# A minibinder for a DUF4822 domain-containing protein from Bacteroidota

Target sequence: MKNFKKLGTVLLLTISSIVFFSCSKDDKDTPEKSMTPSEILASTFWETTDAKDSKGAHVNLKDANVSNFVGFAYFKADGTFTMYNLDDSPKMHGDWSVPADGKTRTIVAKNDKGEVLFTRVVDITVLTKQEFTYRIYPNADDKTVYFDIIHTPTAHAEPKK

Starting binder, 63 residues: DPDVTDEELRTLRENPELREMMADQMEKNGFSEETLRKLRNPAGMPDETLRKLMRWFKQRVTF

Backbone model:
Amino acid sequence: MKNFKKLGTVLLLTISSIVFFSCSKDDKDTPEKSMTPSEILASTFWETTDAKDSKGAHVNLKDANVSNFVGFAYFKADGTFTMYNLDDSPKMHGDWSVPADGKTRTIVAKNDKGEVLFTRVVDITVLTKQEFTYRIYPNADDKTVYFDIIHTPTAHAEPKK
Amino acid sequence: DPDVTDEELRTLRENPELREMMADQMEKNGFSEETLRKLRNPAGMPDETLRKLMRWFKQRVTF
Repeated sequence: MKNFKKLGTVLLLTISSIVFFSCSKDDKDTPEKSMTPSEILASTFWETTDAKDSKGAHVNLKDANVSNFVGFAYFKADGTFTMYNLDDSPKMHGDWSVPADGKTRTIVAKNDKGEVLFTRVVDITVLTKQEFTYRIYPNADDKTVYFDIIHTPTAHAEPKK
Repeated sequence: DPDVTDEELRTLRENPELREMMADQMEKNGFSEETLRKLRNPAGMPDETLRKLMRWFKQRVTF
């Protein structure tokens, strides 16, 4: 008497386990294309959910050093962005980019006439589908004091205007 | 990146919307009324002073 169903069940569980643990190693010749840093940032909506100081301690999001960076951000595949405060009021809009190395994010802030107001570059420390974190320096001449602004995916629909 | 370009400095002198954004942040951070007035009418402000203020502002105003 053959126990084919028992063997199939074991093989299925083993295959699932192997696939889960073996996904961590990449092959340079694989035909699959990984997401670029830009595609990752555009893949979801972002909410500021935490901040940490240079010692790794949690910082309250209302702290004056980080509160200006709190909100919702929407980075669109057409190269535009919008940002909102947590109360859905408008915060900023313009153009964005992330180079292929994923080390920085640039924004070009614009007014409602489309005129450029300023350009801001931040250092990215984490960019995954589950976390976007950049580092800010209250004094740009002292890189030993910094805050990491931590963002996670949100289902919060972009506020309508 | 905190550096202020020549183009950004020209925008700061020519665009009152940018100056008002800066003035609002400066007011929230306790800058004097004299400094706010000078920023809003910046013809007499040295370039070096405006670059320092713009650099300070850019560190505080983005998501």

The site is a face of target strands bearing Leu117, Phe118, Thr119 and Arg120, with Asn111 and Asn68 nearby. The binder meets it with its first, second and fourth helices, while its tail extends toward the target's Met83, Arg105 and Tyr134.

All structures and effects on binding described here are computed predictions, not laboratory measurements. Each candidate is made from, and compared with, the best design so far, called the reference.

## 1. Binder positions 18, 57 and 58

With threonine in place of Leu18, tyrosine in place of Phe57 and tryptophan in place of Lys58, the candidate ranks far lower. In the reference, Leu18 and Phe57 rest on the target's Leu117 and Phe118, and Lys58 hydrogen-bonds to the backbone of target Thr119. The candidate has no reliable pose, and the loss cannot be assigned to one edit.

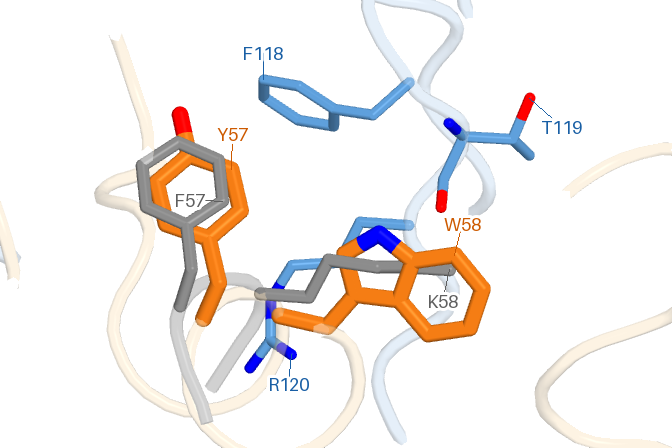
Tryptophan in place of Lys58 and tyrosine in place of Phe57 beside Phe118, Thr119 and Arg120, with old side chains gray, new ones orange and target residues blue. Here and below, any dashes link polar atoms that lie close in one sampled model; some don't hold up in repeat predictions, and the text doesn't count them.

## 2. Binder positions 1 and 59

Glutamate in place of both Asp1 and Gln59 ranks lower. Position 1 makes no lasting contact either way. Position 59, in the fourth helix, trades packing on target Ala140 for a salt bridge with target Arg120. That looks favorable, so the contacts leave the drop unexplained.

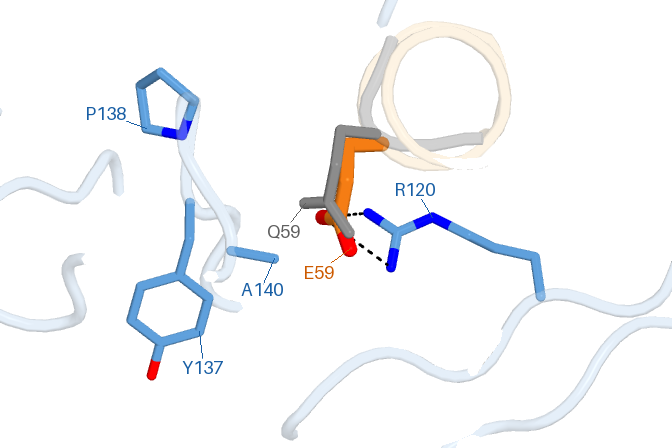
Glutamate in place of Gln59, with target Arg120, Tyr137, Pro138 and Ala140.

## 3. Binder position 17

Asparagine in place of Glu17 ranks far lower. From the second helix, the glutamate packs against target Asn111 and hydrogen-bonds to it, whereas the shorter, neutral asparagine only grazes it. The binder's Val61 and Thr62 gain contact with target Met92, which apparently cannot make up for the lost bond.

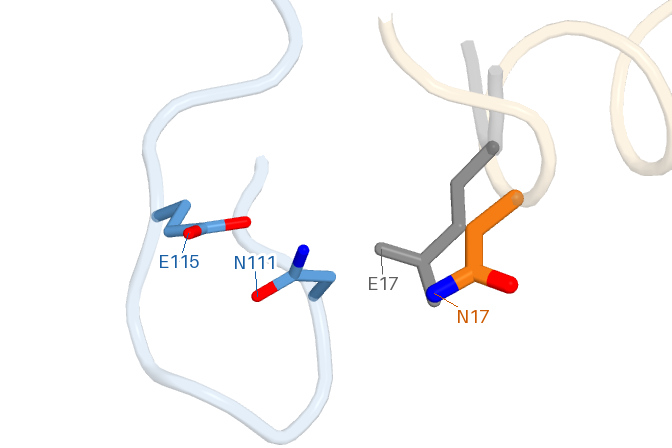
Asparagine in place of Glu17, with target Asn111 and Glu115.

## 4. Binder positions 17 and 58

Tryptophan in place of Glu17, together with glutamate in place of Lys58, gives a far lower rank. The model cannot place this binder with confidence. The edits remove the side chains that bond to the target's Asn111 and Thr119, and either loss could be responsible.

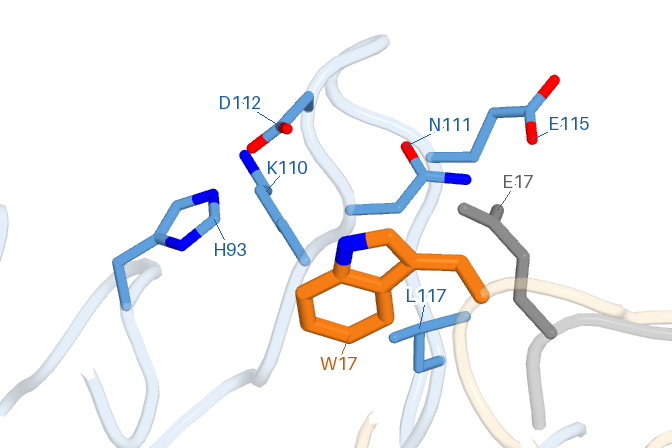
Tryptophan in place of Glu17, with target residues including Lys110, Asn111, Glu115 and Leu117.

## 5. Binder positions 2 and 11

This candidate has isoleucine in place of both Pro2 and Thr11, and it ranks lower. Ile11, in the first helix, lies against target Leu117 as the threonine does. Ile2 reaches target Arg120, where the proline has no steady partner. These contacts do not account for the decline.

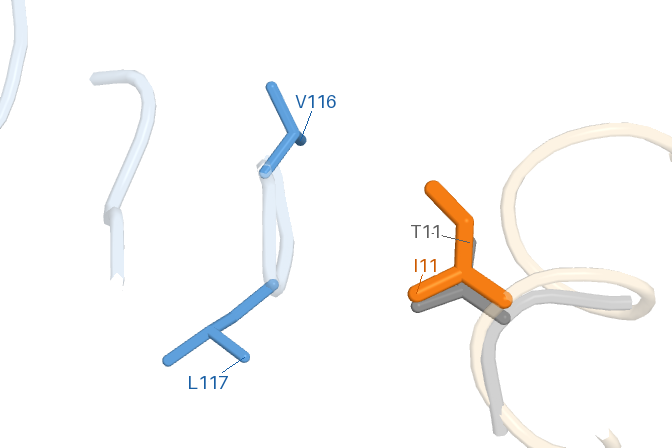
Isoleucine in place of Thr11, with target Val116 and Leu117.

## 6. Binder positions 8, 17 and 58

Arginine in place of Glu8, lysine in place of Glu17 and leucine in place of Lys58 together rank far lower. No dependable pose emerges. The original side chains all form hydrogen bonds, Glu17 to target Asn111 and the others to the backbone of target Thr119. Reversing two charges and removing a third plausibly disrupts this arrangement.

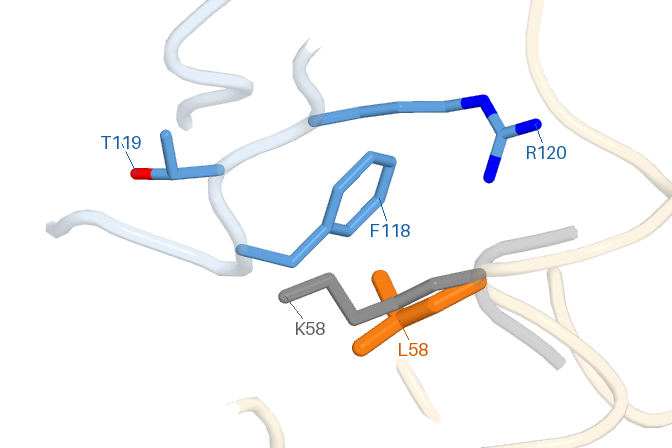
Leucine in place of Lys58, with target Phe118, Thr119 and Arg120.

## 7. Binder position 57

The rank is far lower with glutamate in place of Phe57. In the reference, this ring in the fourth helix joins the binder's Met54 and Val61 against target Phe118. The candidate's pose is uncertain, but a charged group probably suits such a hydrophobic cluster poorly.

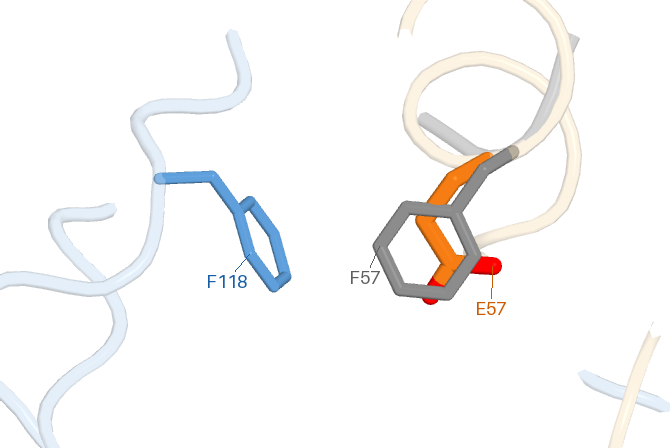
Glutamate in place of Phe57 near target Phe118, with the variant laid onto the reference pose.

## 8. Binder position 58

Alanine in place of Lys58 ranks far lower. Again the binder finds no convincing placement. Alanine is comfortable in helices but cannot reach or bond to the backbone of target Thr119. As this is the only edit, the lysine side chain itself appears important.

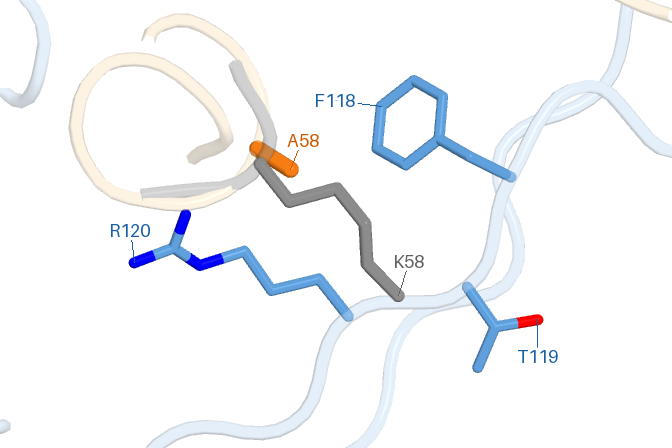
Alanine in place of Lys58, with target Phe118, Thr119 and Arg120.

## 9. Binder position 62

Glycine in place of Thr62 leaves the rank about level, and the reference stays. This tail position stops packing on target Arg120 and merely brushes its surroundings. The binder's Val61 gains a backbone hydrogen bond to Arg120, while its Phe63 loses one to target Tyr134. The threonine side chain seems to contribute little.

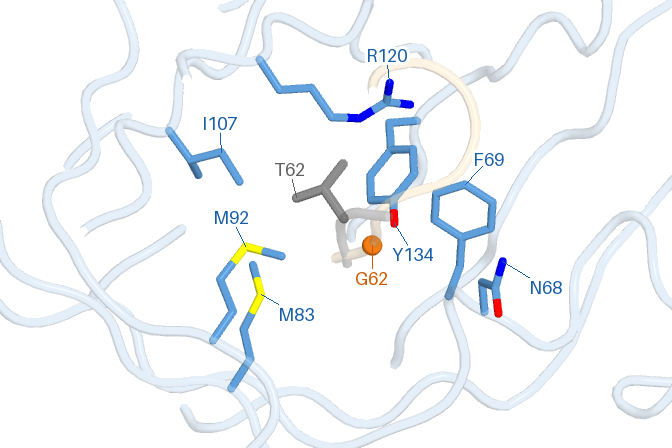
Glycine in place of Thr62, with target residues including Phe69, Met92, Arg120 and Tyr134.

## 10. Binder positions 58 and 61

With aspartate in place of Lys58 and alanine in place of Val61, the design ranks far lower. Asp58 forms a salt bridge with target Arg120, and Ala61 moves from target Phe118 to that same arginine. The pose shifts, however, and the binder's Glu8, Glu17 and Met54 lose their holds on the target's Thr119, Asn111 and Phe118. The new contacts seem a poor exchange.

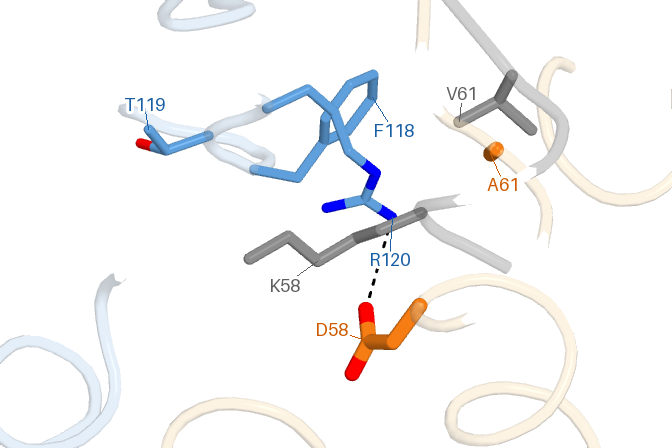
Aspartate in place of Lys58 and alanine in place of Val61, with target Phe118, Thr119 and Arg120.

## 11. Binder position 17

Aspartate in place of Glu17 ranks higher and becomes the reference. It keeps the packing and hydrogen bond with target Asn111, despite sitting near the like charge of target Glu115. The binder's Met21 gains contact with target Phe118, while its Arg60 loses a backbone bond to target Asn68. Since the similarly sized asparagine ranks far lower, the carboxylate probably matters, and a shorter one may let the helix settle better.

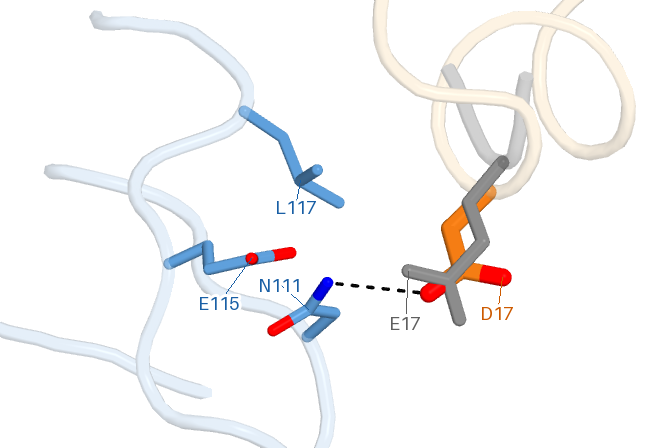
Aspartate in place of Glu17, with target Asn111, Glu115 and Leu117.

## 12. Binder positions 25, 59 and 63

Leucine in place of Gln25, methionine in place of Gln59 and valine in place of Phe63 rank higher, and all are carried forward. Leu25 swaps a hydrogen bond to target Asn68 for packing. Met59 lies along the target loop from Pro138 to Ala140, with which the glutamine now has little contact. Val63 covers less surface than the phenylalanine but still meets the target's Gly71, Ala73 and Met83. Better loop packing may help, though no edit is isolated.

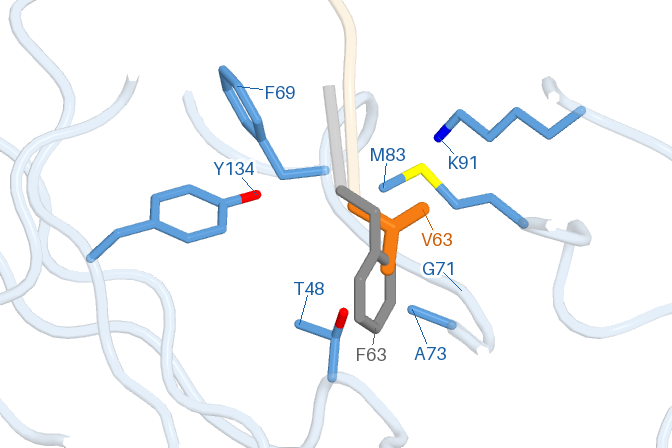
Valine in place of Phe63, with target residues including Gly71, Ala73, Met83 and Lys91.

## 13. Binder position 58

A lower rank follows with arginine in place of Lys58. The positive charge and the backbone bond to target Arg120 remain, but the bond to target Thr119 disappears, as does packing between binder Glu8 and target Phe118. Charge alone seems insufficient, and lysine's compact tip may fit better than a broad guanidinium group.

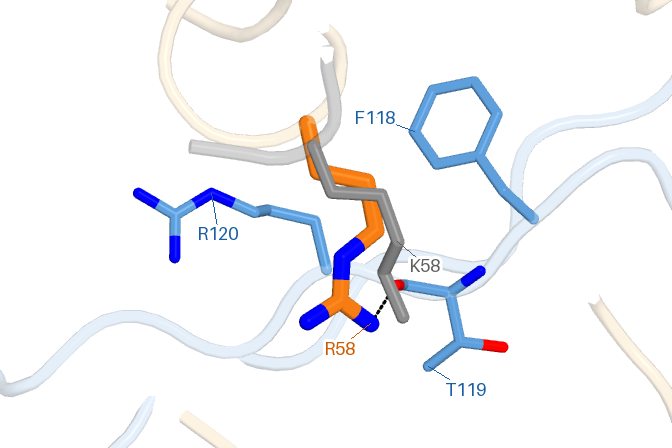
Arginine in place of Lys58, with target Phe118, Thr119 and Arg120.

## 14. Binder positions 61 and 62

With isoleucine in place of Val61 and aspartate in place of Thr62, the candidate ranks higher and takes over as the reference. Ile61 keeps target Phe118, extends to target Met92 and makes a backbone bond to target Arg120. Where the threonine hydrogen-bonds to target Arg105, Asp62 forms salt bridges with both Arg105 and Arg120. Binder Val63 loses its bond to Arg105, but the added packing and charge pairing plausibly outweigh this.

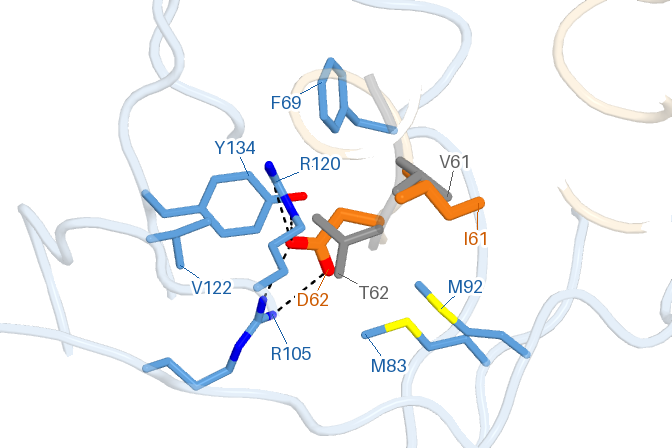
Isoleucine in place of Val61 and aspartate in place of Thr62, with target residues including Met92, Arg105, Arg120 and Tyr134.

## 15. Binder positions 18, 58 and 62

Glutamate in place of Leu18, glutamine in place of Lys58 and asparagine in place of Asp62 rank far lower. Glu18 lacks the leucine's contact with target Phe118, Gln58 makes no bond to target Thr119, and neutral Asn62 cannot form the salt bridges. Binder Asp17 also lets go of target Asn111. Any of these losses could contribute.

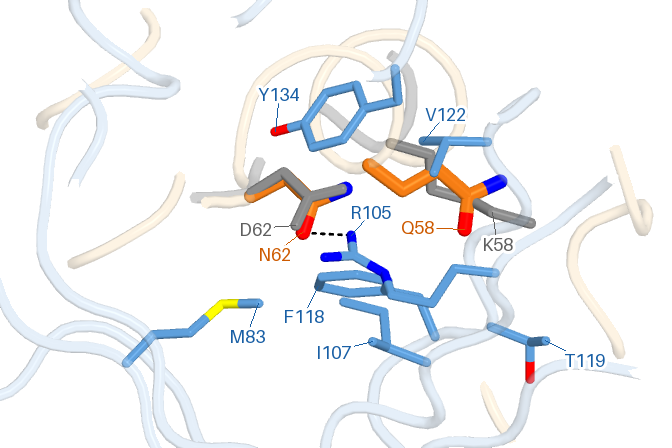
Asparagine in place of Asp62 and glutamine in place of Lys58, with target residues including Arg105, Phe118, Thr119 and Tyr134.

## 16. Binder position 62

Threonine in place of Asp62 ranks lower. This reversal retains a hydrogen bond to target Arg105 but gives up the salt bridges, and binder Ile61 loses its backbone bond to target Arg120. It shows that aspartate contributes in its own right, most likely through its charge.

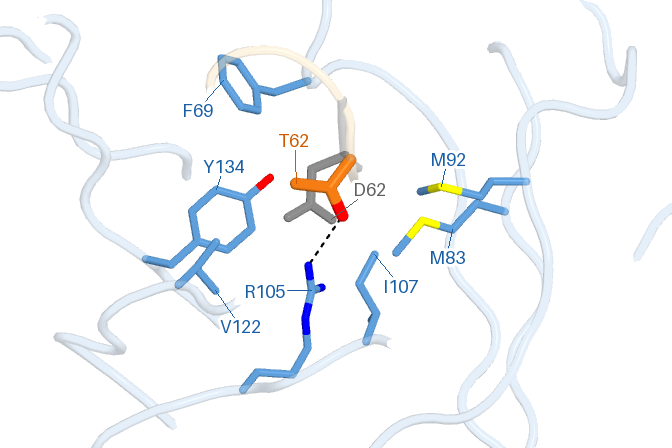
Threonine in place of Asp62, with target residues including Phe69, Arg105 and Tyr134.

## 17. Binder position 25

The rank is essentially unchanged with histidine in place of Leu25, so leucine is kept. Both side chains rest against target Asn68, while binder Met21 exchanges target Met92 for Leu117. This spot on the second helix appears to accept polar and nonpolar side chains alike.

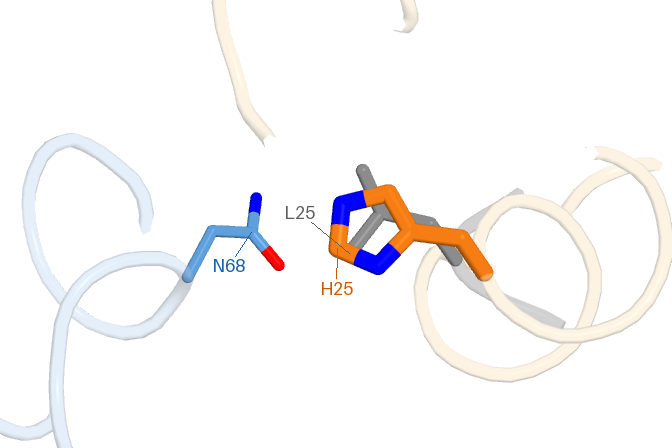
Histidine in place of Leu25, with target Asn68.

## 18. Binder positions 15 and 18

Aspartate in place of Asn15 and alanine in place of Leu18 give a lower rank. Position 15, in a loop, switches its hydrogen bond from target Glu115 to Asn111, and binder Asp17 loses Asn111. Ala18 still touches target Leu117 but falls short of Phe118. Competition for Asn111 and thinner packing are both possible causes.

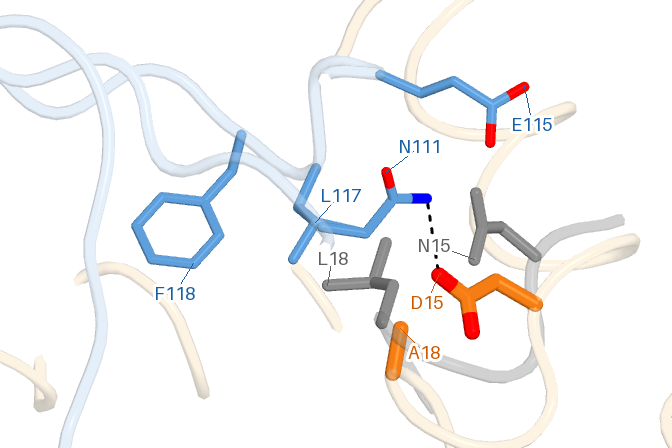
Aspartate in place of Asn15 and alanine in place of Leu18, with target Asn111, Glu115, Leu117 and Phe118.

## The best design

Candidate 14 is the best overall. It ranks far higher than the start, has a confidently predicted interface, and carries the edits Asp17, Leu25, Met59, Ile61, Asp62 and Val63.

Final sequence: DPDVTDEELRTLRENPDLREMMADLMEKNGFSEETLRKLRNPAGMPDETLRKLMRWFKMRIDV

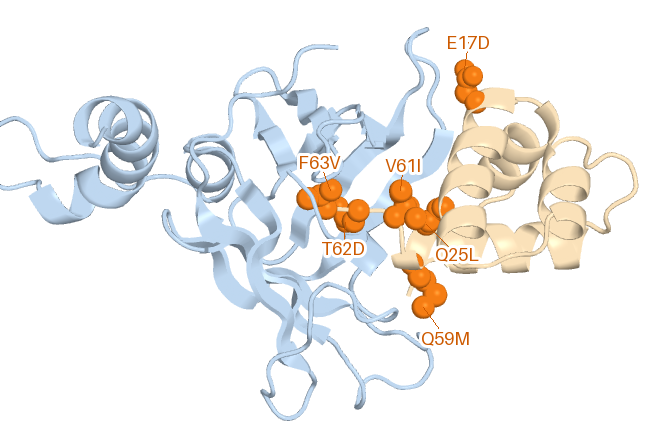
The whole final complex, with the target pale blue, the binder pale orange and the side chains that differ from the start as orange spheres.

## What this target wants

The predictions favor a hydrophobic cluster around the target's Leu117 and Phe118, supplied by the binder's Leu18, Met21, Met54, Phe57 and Ile61. Around it they favor precise polar contacts: lysine at binder position 58, alongside Glu8, for the backbone of target Thr119; a carboxylate at 17, preferably aspartate, for target Asn111; and aspartate at 62 for target Arg105 and Arg120.

Binder position 25 is tolerant. Methionine at 59 and valine at 63 fit the target, though their separate contributions are unknown.

The predictions argue against replacing the binder's Lys58, even with arginine, putting glutamate at 57, or neutralizing 17 or 62. They also caution against valuing a salt bridge for its own sake, since candidates that pair binder position 58 or 59 with target Arg120 rank lower.